The target is MORN repeat-containing protein 5, from Chlamydomonadales.

Target sequence: MAAVSTAPVDQPMSGNGKFYYPNGGVYHGEWKYLIKEPVTPEQEKKGKKPSKDDPPPPPPEPPKRVRHGIGKYIEGRFVYDGEFQEDAVSGFGKFSYPSGACYEGQWLNGLYNGNGKYSWPDGRSYEGAWVDNKMHGHGVFTDASGHKWEGDFHNGSGPGLTCDLR

Starting minibinder sequence: MKQLTEEEIKKLAEKVIKEMKKVYPDAKIKAKLKYEDGIPIPRGEAFIPSMYSAISKDDRKYSFQ

Every structure and outcome here is computed, so a design is superior or inferior according to a score of its predicted interface, with nothing measured at the bench.

We begin with the starting binder as our template and make two replacements, A46->R and I55->V. The design is inferior by the score. In the template, A46 sits in the binder's second strand, against target W149 and backbone-bonded to target L161, while loop residue I55 rests on target Y118 and W130. The variant cannot be placed reliably. Arginine may crowd the strand and valine may fall short of the rings, but we cannot separate the two.

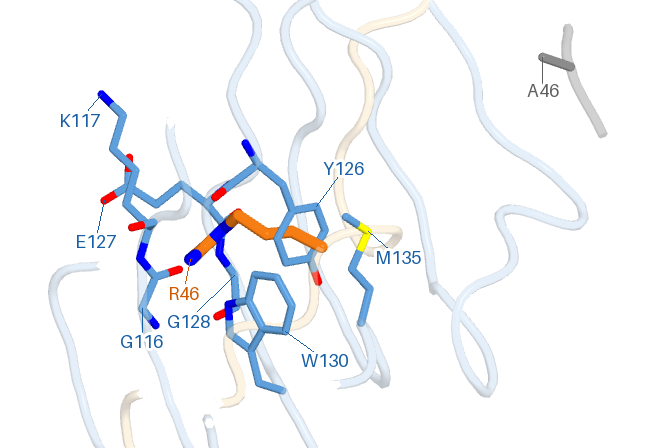
A46->R laid onto the template's pose, with the old side chain gray, the new one orange, and target residues including Y126, W130 and M135 blue. These views use one predicted model apiece and draw its polar contacts as dashes; the text counts only contacts that most of the models share.

Next comes D59->N, which is inferior by the score. The aspartate, in the binder's second helix, lies against target Y97 and hydrogen-bonds to target S99 and Y118. Asparagine yields no trustworthy pose. Perhaps this template leans on those bonds, which a neutral amide would accept less readily.

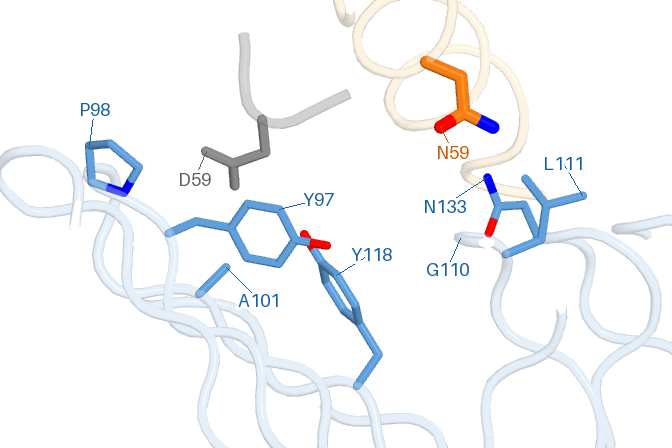
D59->N laid onto the template's pose, with target Y97, P98 and Y118.

With A13->Y and I48->M together, the score rates the design inferior. A13, in the binder's first helix, only grazes target L165. Loop residue I48 touches target L161 and makes a backbone hydrogen bond to target G158. The new arrangement is uncertain, and either the bulky ring or the more flexible methionine could be responsible.

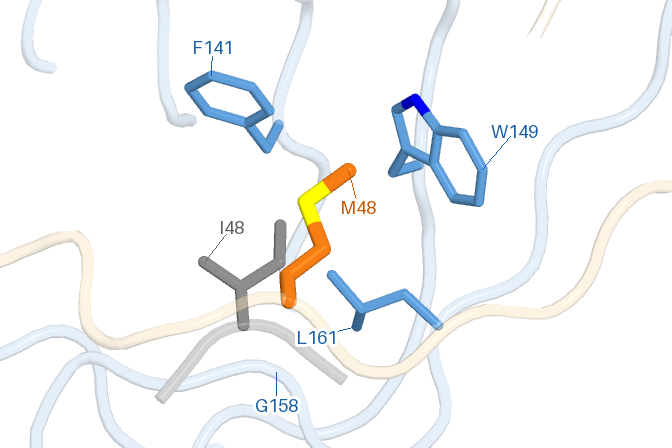
I48->M with target F141, W149, G158 and L161.

Now take A13->D alone. By the score it is inferior, and its placement is unresolved. Since the alanine lies beside target L165, a reasonable inference is that this hydrophobic spot accommodates a charge poorly.

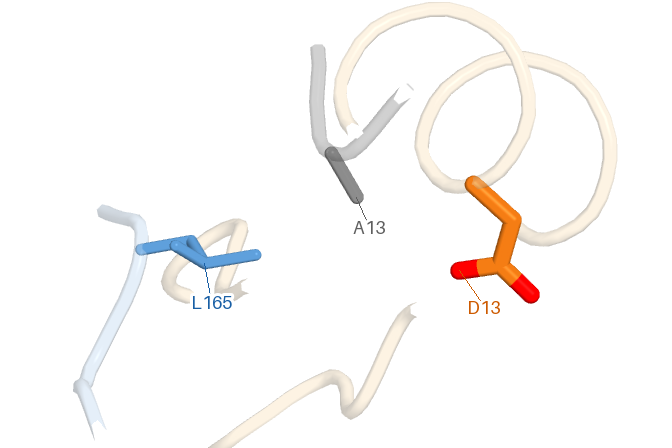
A13->D superimposed on the template's pose, with target L165.

Pairing I29->T with Y62->I gives a design inferior by the score. I29, in the binder's first strand, brushes target W149, and loop residue Y62 lies against target F78 and P98. Both replacements give up nonpolar surface, but without a dependable new structure we cannot say which matters.

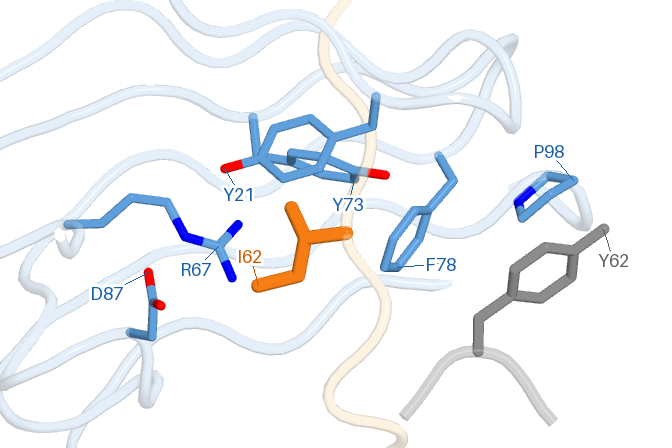
Y62->I laid onto the template's pose, with target Y73, F78 and P98.

What about I48->T and Y52->T? This design is inferior by the score. The original loop residues make backbone hydrogen bonds to target G158 and G156, while their side chains meet target L161 and K134. Short, polar threonines may cover that surface less well, though no credible pose shows it.

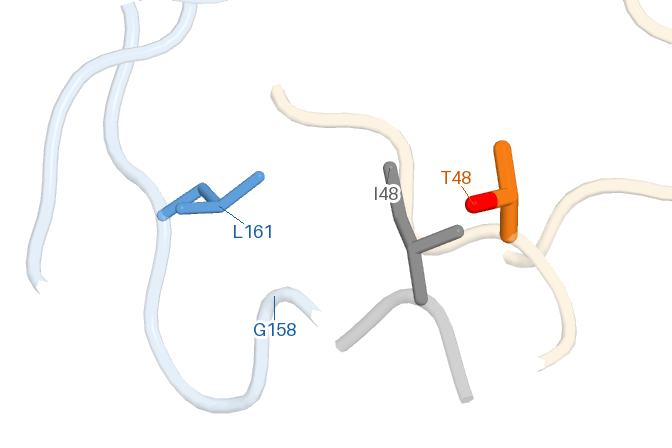
I48->T superimposed on the template's pose, with target G158 and L161.

The replacement P42->L comes out inferior by the score. In the binder's second strand, P42 pairs its backbone with target L165 and touches both that residue and target R166. Proline's rigidity may help this template, but the leucine variant is modelled too uncertainly to tell.

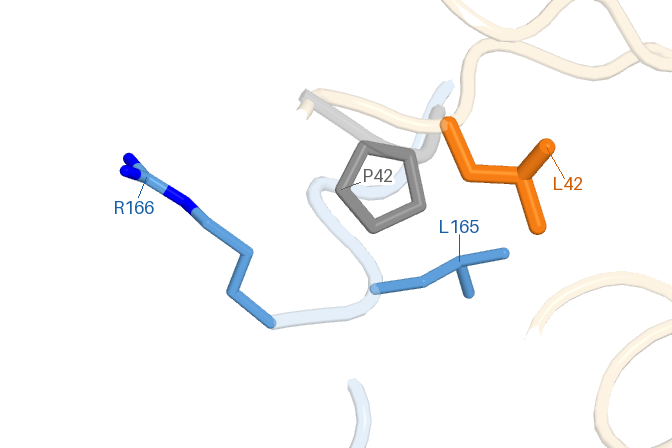
P42->L laid onto the template's pose, with target L165 and R166.

Then we have Y24->F with I41->F, and the design is far superior by the score. Binder loop position 24 stays against target F141, now without a hydroxyl. On the second strand, F41 reaches target D164 as well as R166, which isoleucine already touched. Elsewhere, binder L12 meets target L165, binder E19 hydrogen-bonds to target S145, and binder E36 forms a salt bridge with target R166, which loses contact with binder P42. A less polar ring at 24 and a broader side chain at 41 may seat the binder better, though neither can be credited alone. This becomes the template.

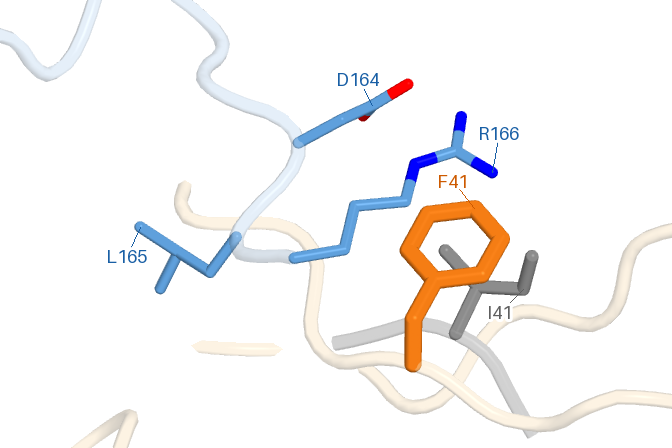
I41->F with target D164, L165 and R166.

On that template, E45->Y is far inferior by the score. The glutamate, in the binder's second strand, only skims target W149, L161 and T162, and the tyrosine variant has no reliable placement. Such light contacts do not explain so large a loss.

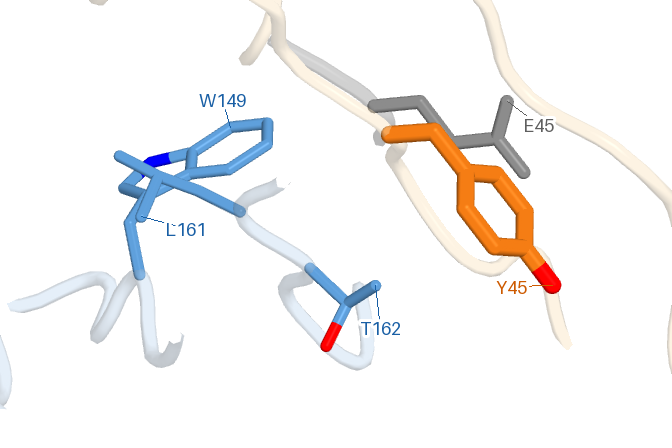
E45->Y with target W149, L161 and T162.

One position earlier, G44->L proves superior by the score. Glycine offered only a backbone hydrogen bond to target C163. Leucine keeps it and adds packing against target W149 and L165, plausibly filling a vacant hydrophobic space. That apparently outweighs some lost loop contacts at binder M51 and A54, and the approach of binder R43 to the like-charged target R166. L44 joins the template.

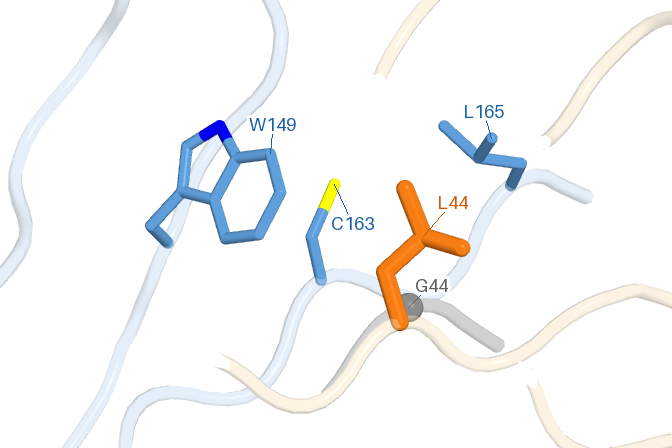
G44->L with target W149, C163 and L165.

Moving to M51->Y, we get a design inferior by the score. In the binder's loop, methionine nestles among target M135, F141 and F153. Tyrosine instead lies against target K134, N155 and G156, and neighbouring binder Y52 loses its contacts with target N133 and K134. The rigid, hydroxyl-bearing ring seems unable to use the pocket that a flexible chain fills.

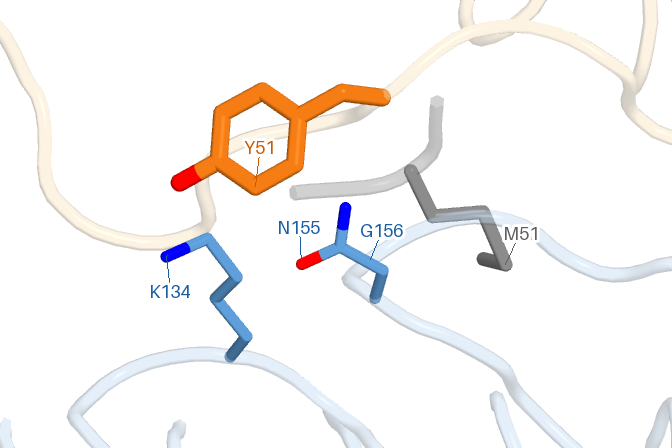
M51->Y with target K134, N155 and G156, the old binder laid onto the new pose.

The combination of E45->R and A46->L is far inferior by the score. Binder position 45 remains peripheral. Leucine at 46 keeps alanine's contact with target W149 and its backbone bond to target L161, and adds packing against the latter. Yet binder M51 leaves target M135, F141 and F153. Extra bulk on the strand may displace the methionine, although the charge reversal could also contribute.

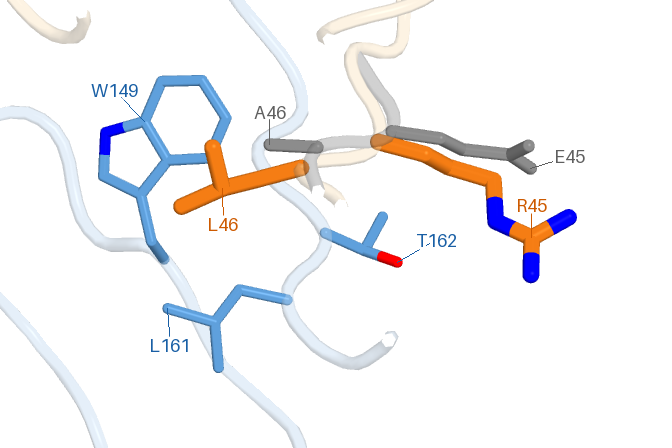
A46->L and E45->R with target W149, L161 and T162.

For L44->I with E45->Q, the result is inferior by the score. Isoleucine retains leucine's contacts with target W149, C163 and L165, and glutamine, like glutamate, hardly engages the target. Farther away, binder F64 loses target Y80. Branching nearer the backbone may fit less well at 44, but the contacts do not settle the cause.

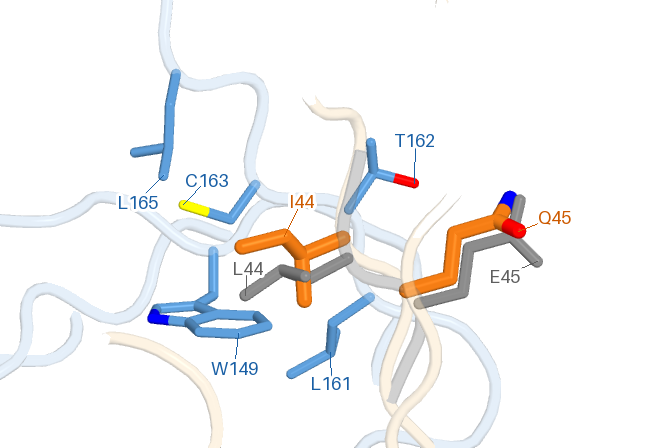
L44->I and E45->Q with target W149, L161, T162, C163 and L165.

Consider P42->I, which is about level with the template by the score. The backbone bond to target L165 survives, packing against it goes, and binder R43 is no longer close to target R166. These effects may cancel. Proline is evidently dispensable here, although leucine fared poorly on the starting template. We keep P42.

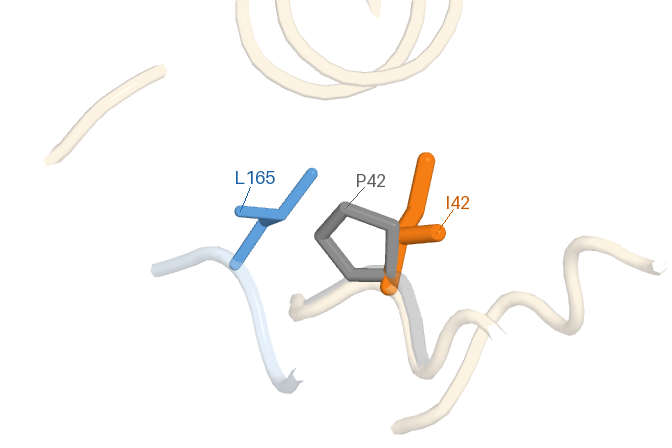
P42->I with target L165.

The replacement D59->V leaves the score essentially unchanged. Aspartate touched target Y97 and hydrogen-bonded to target Y118, whereas valine lies against target Y112 and N133. Binder D58 takes over the bond to target Y118, which may compensate. The earlier loss with asparagine therefore implies no general need for a charge at 59. The template retains D59.

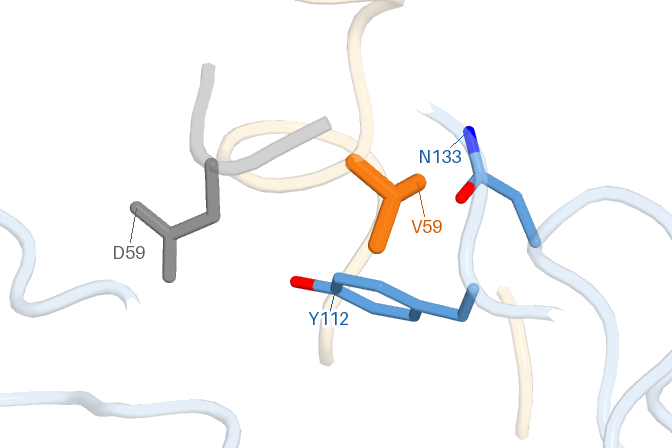
D59->V with target Y112 and N133, the old binder laid onto the new pose.

Now S50->D and F64->I arrive together, and the design is superior by the score. Serine in the binder's loop had no consistent contact, while aspartate just reaches target G156 and S157. Near the binder's end, isoleucine keeps phenylalanine's contacts with target Y80, V89 and F95 and trades target F84 for Y73. Binder A54 also regains packing against target W120, and binder D59 its bond to target S99. This design alone cannot apportion the gain, and both replacements enter the template.

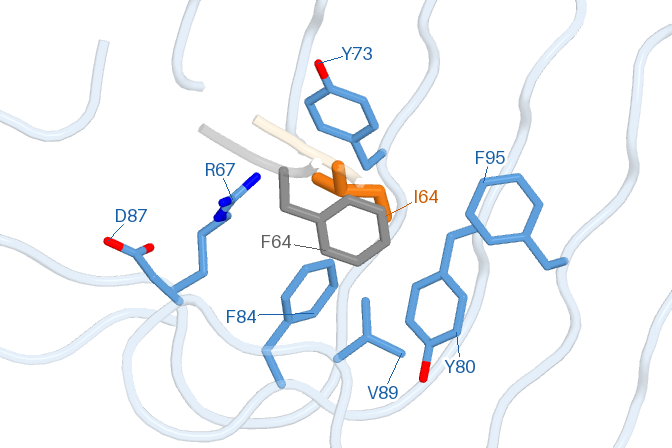
F64->I with target Y73, Y80, F84, V89 and F95.

Reversing one of them, I64->F, gives a design roughly equivalent by the score. Isoleucine sat among target Y73, Y80, V89 and F95, but phenylalanine now only grazes target G110. That patch seems to contribute little here, which points to binder D50 as the likelier source of the previous gain, though its faint contacts do not explain why. I64 stays.

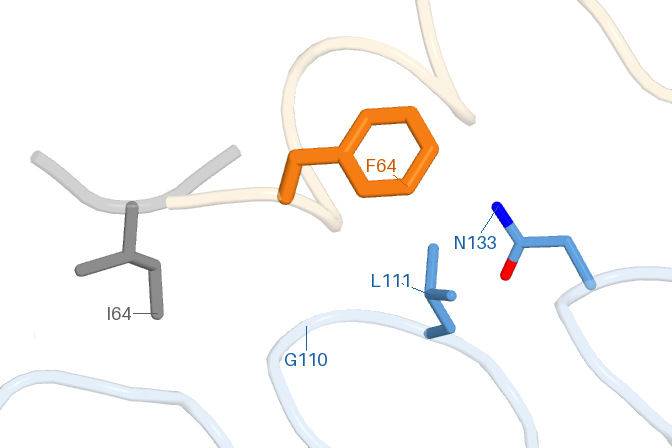
I64->F with target G110, L111 and N133, the old binder laid onto the new pose.

With L44->V, the design is inferior by the score. Valine still touches target W149 and L165 and bonds through its backbone to target C163, but binder M51 loses target L161. Taken with the isoleucine design, this suggests that leucine, branching farther from the backbone, fills the space better.

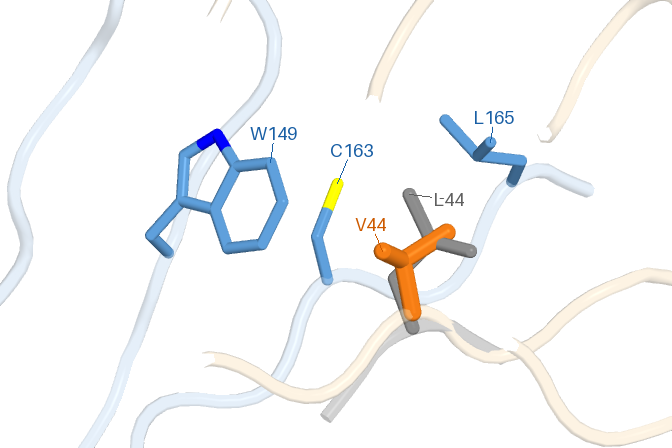
L44->V with target W149, C163 and L165.

The best design thus carries Y24->F, I41->F, G44->L, S50->D and F64->I. It is far superior to the start by the score, and its interface is predicted with confidence.

Final sequence: MKQLTEEEIKKLAEKVIKEMKKVFPDAKIKAKLKYEDGIPFPRLEAFIPDMYSAISKDDRKYSIQ

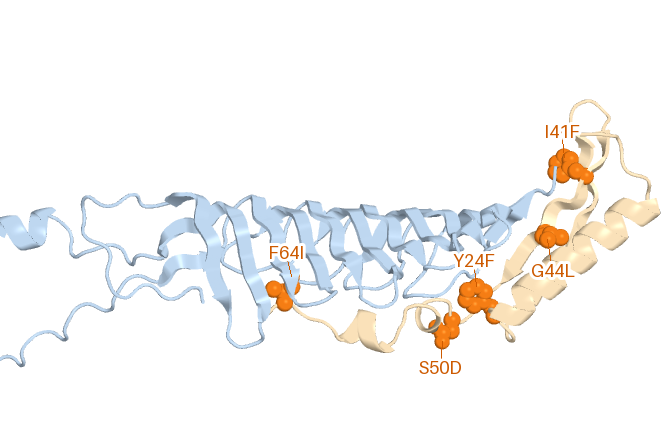
The whole final complex, with the target pale blue, the binder pale orange, and side chains that differ from the start as orange spheres.

So what does this target want? The predictions favor a binder strand whose backbone at 42, 44 and 46 pairs with target L165, C163 and L161, with leucine at 44 covering target W149 and L165. They favor phenylalanines at binder 24 and 41, tested only together, against target F141 and D164 to R166. In the binder's loop, they favor a flexible methionine at 51 among target M135, F141 and F153, and probably aspartate at 50. Paired replacements tentatively support keeping binder A46 small and retaining the large side chains of I48, Y52 and I55.

Binder positions 42, 59 and 64 each tolerate a hydrophobic alternative in the later templates. What the predictions discourage in the binder is aspartate at 13, tyrosine in place of E45 or M51, and glycine, valine or probably isoleucine at 44. Above all, they warn against judging a larger side chain by its own new contacts when the methionine at 51 leaves its pocket.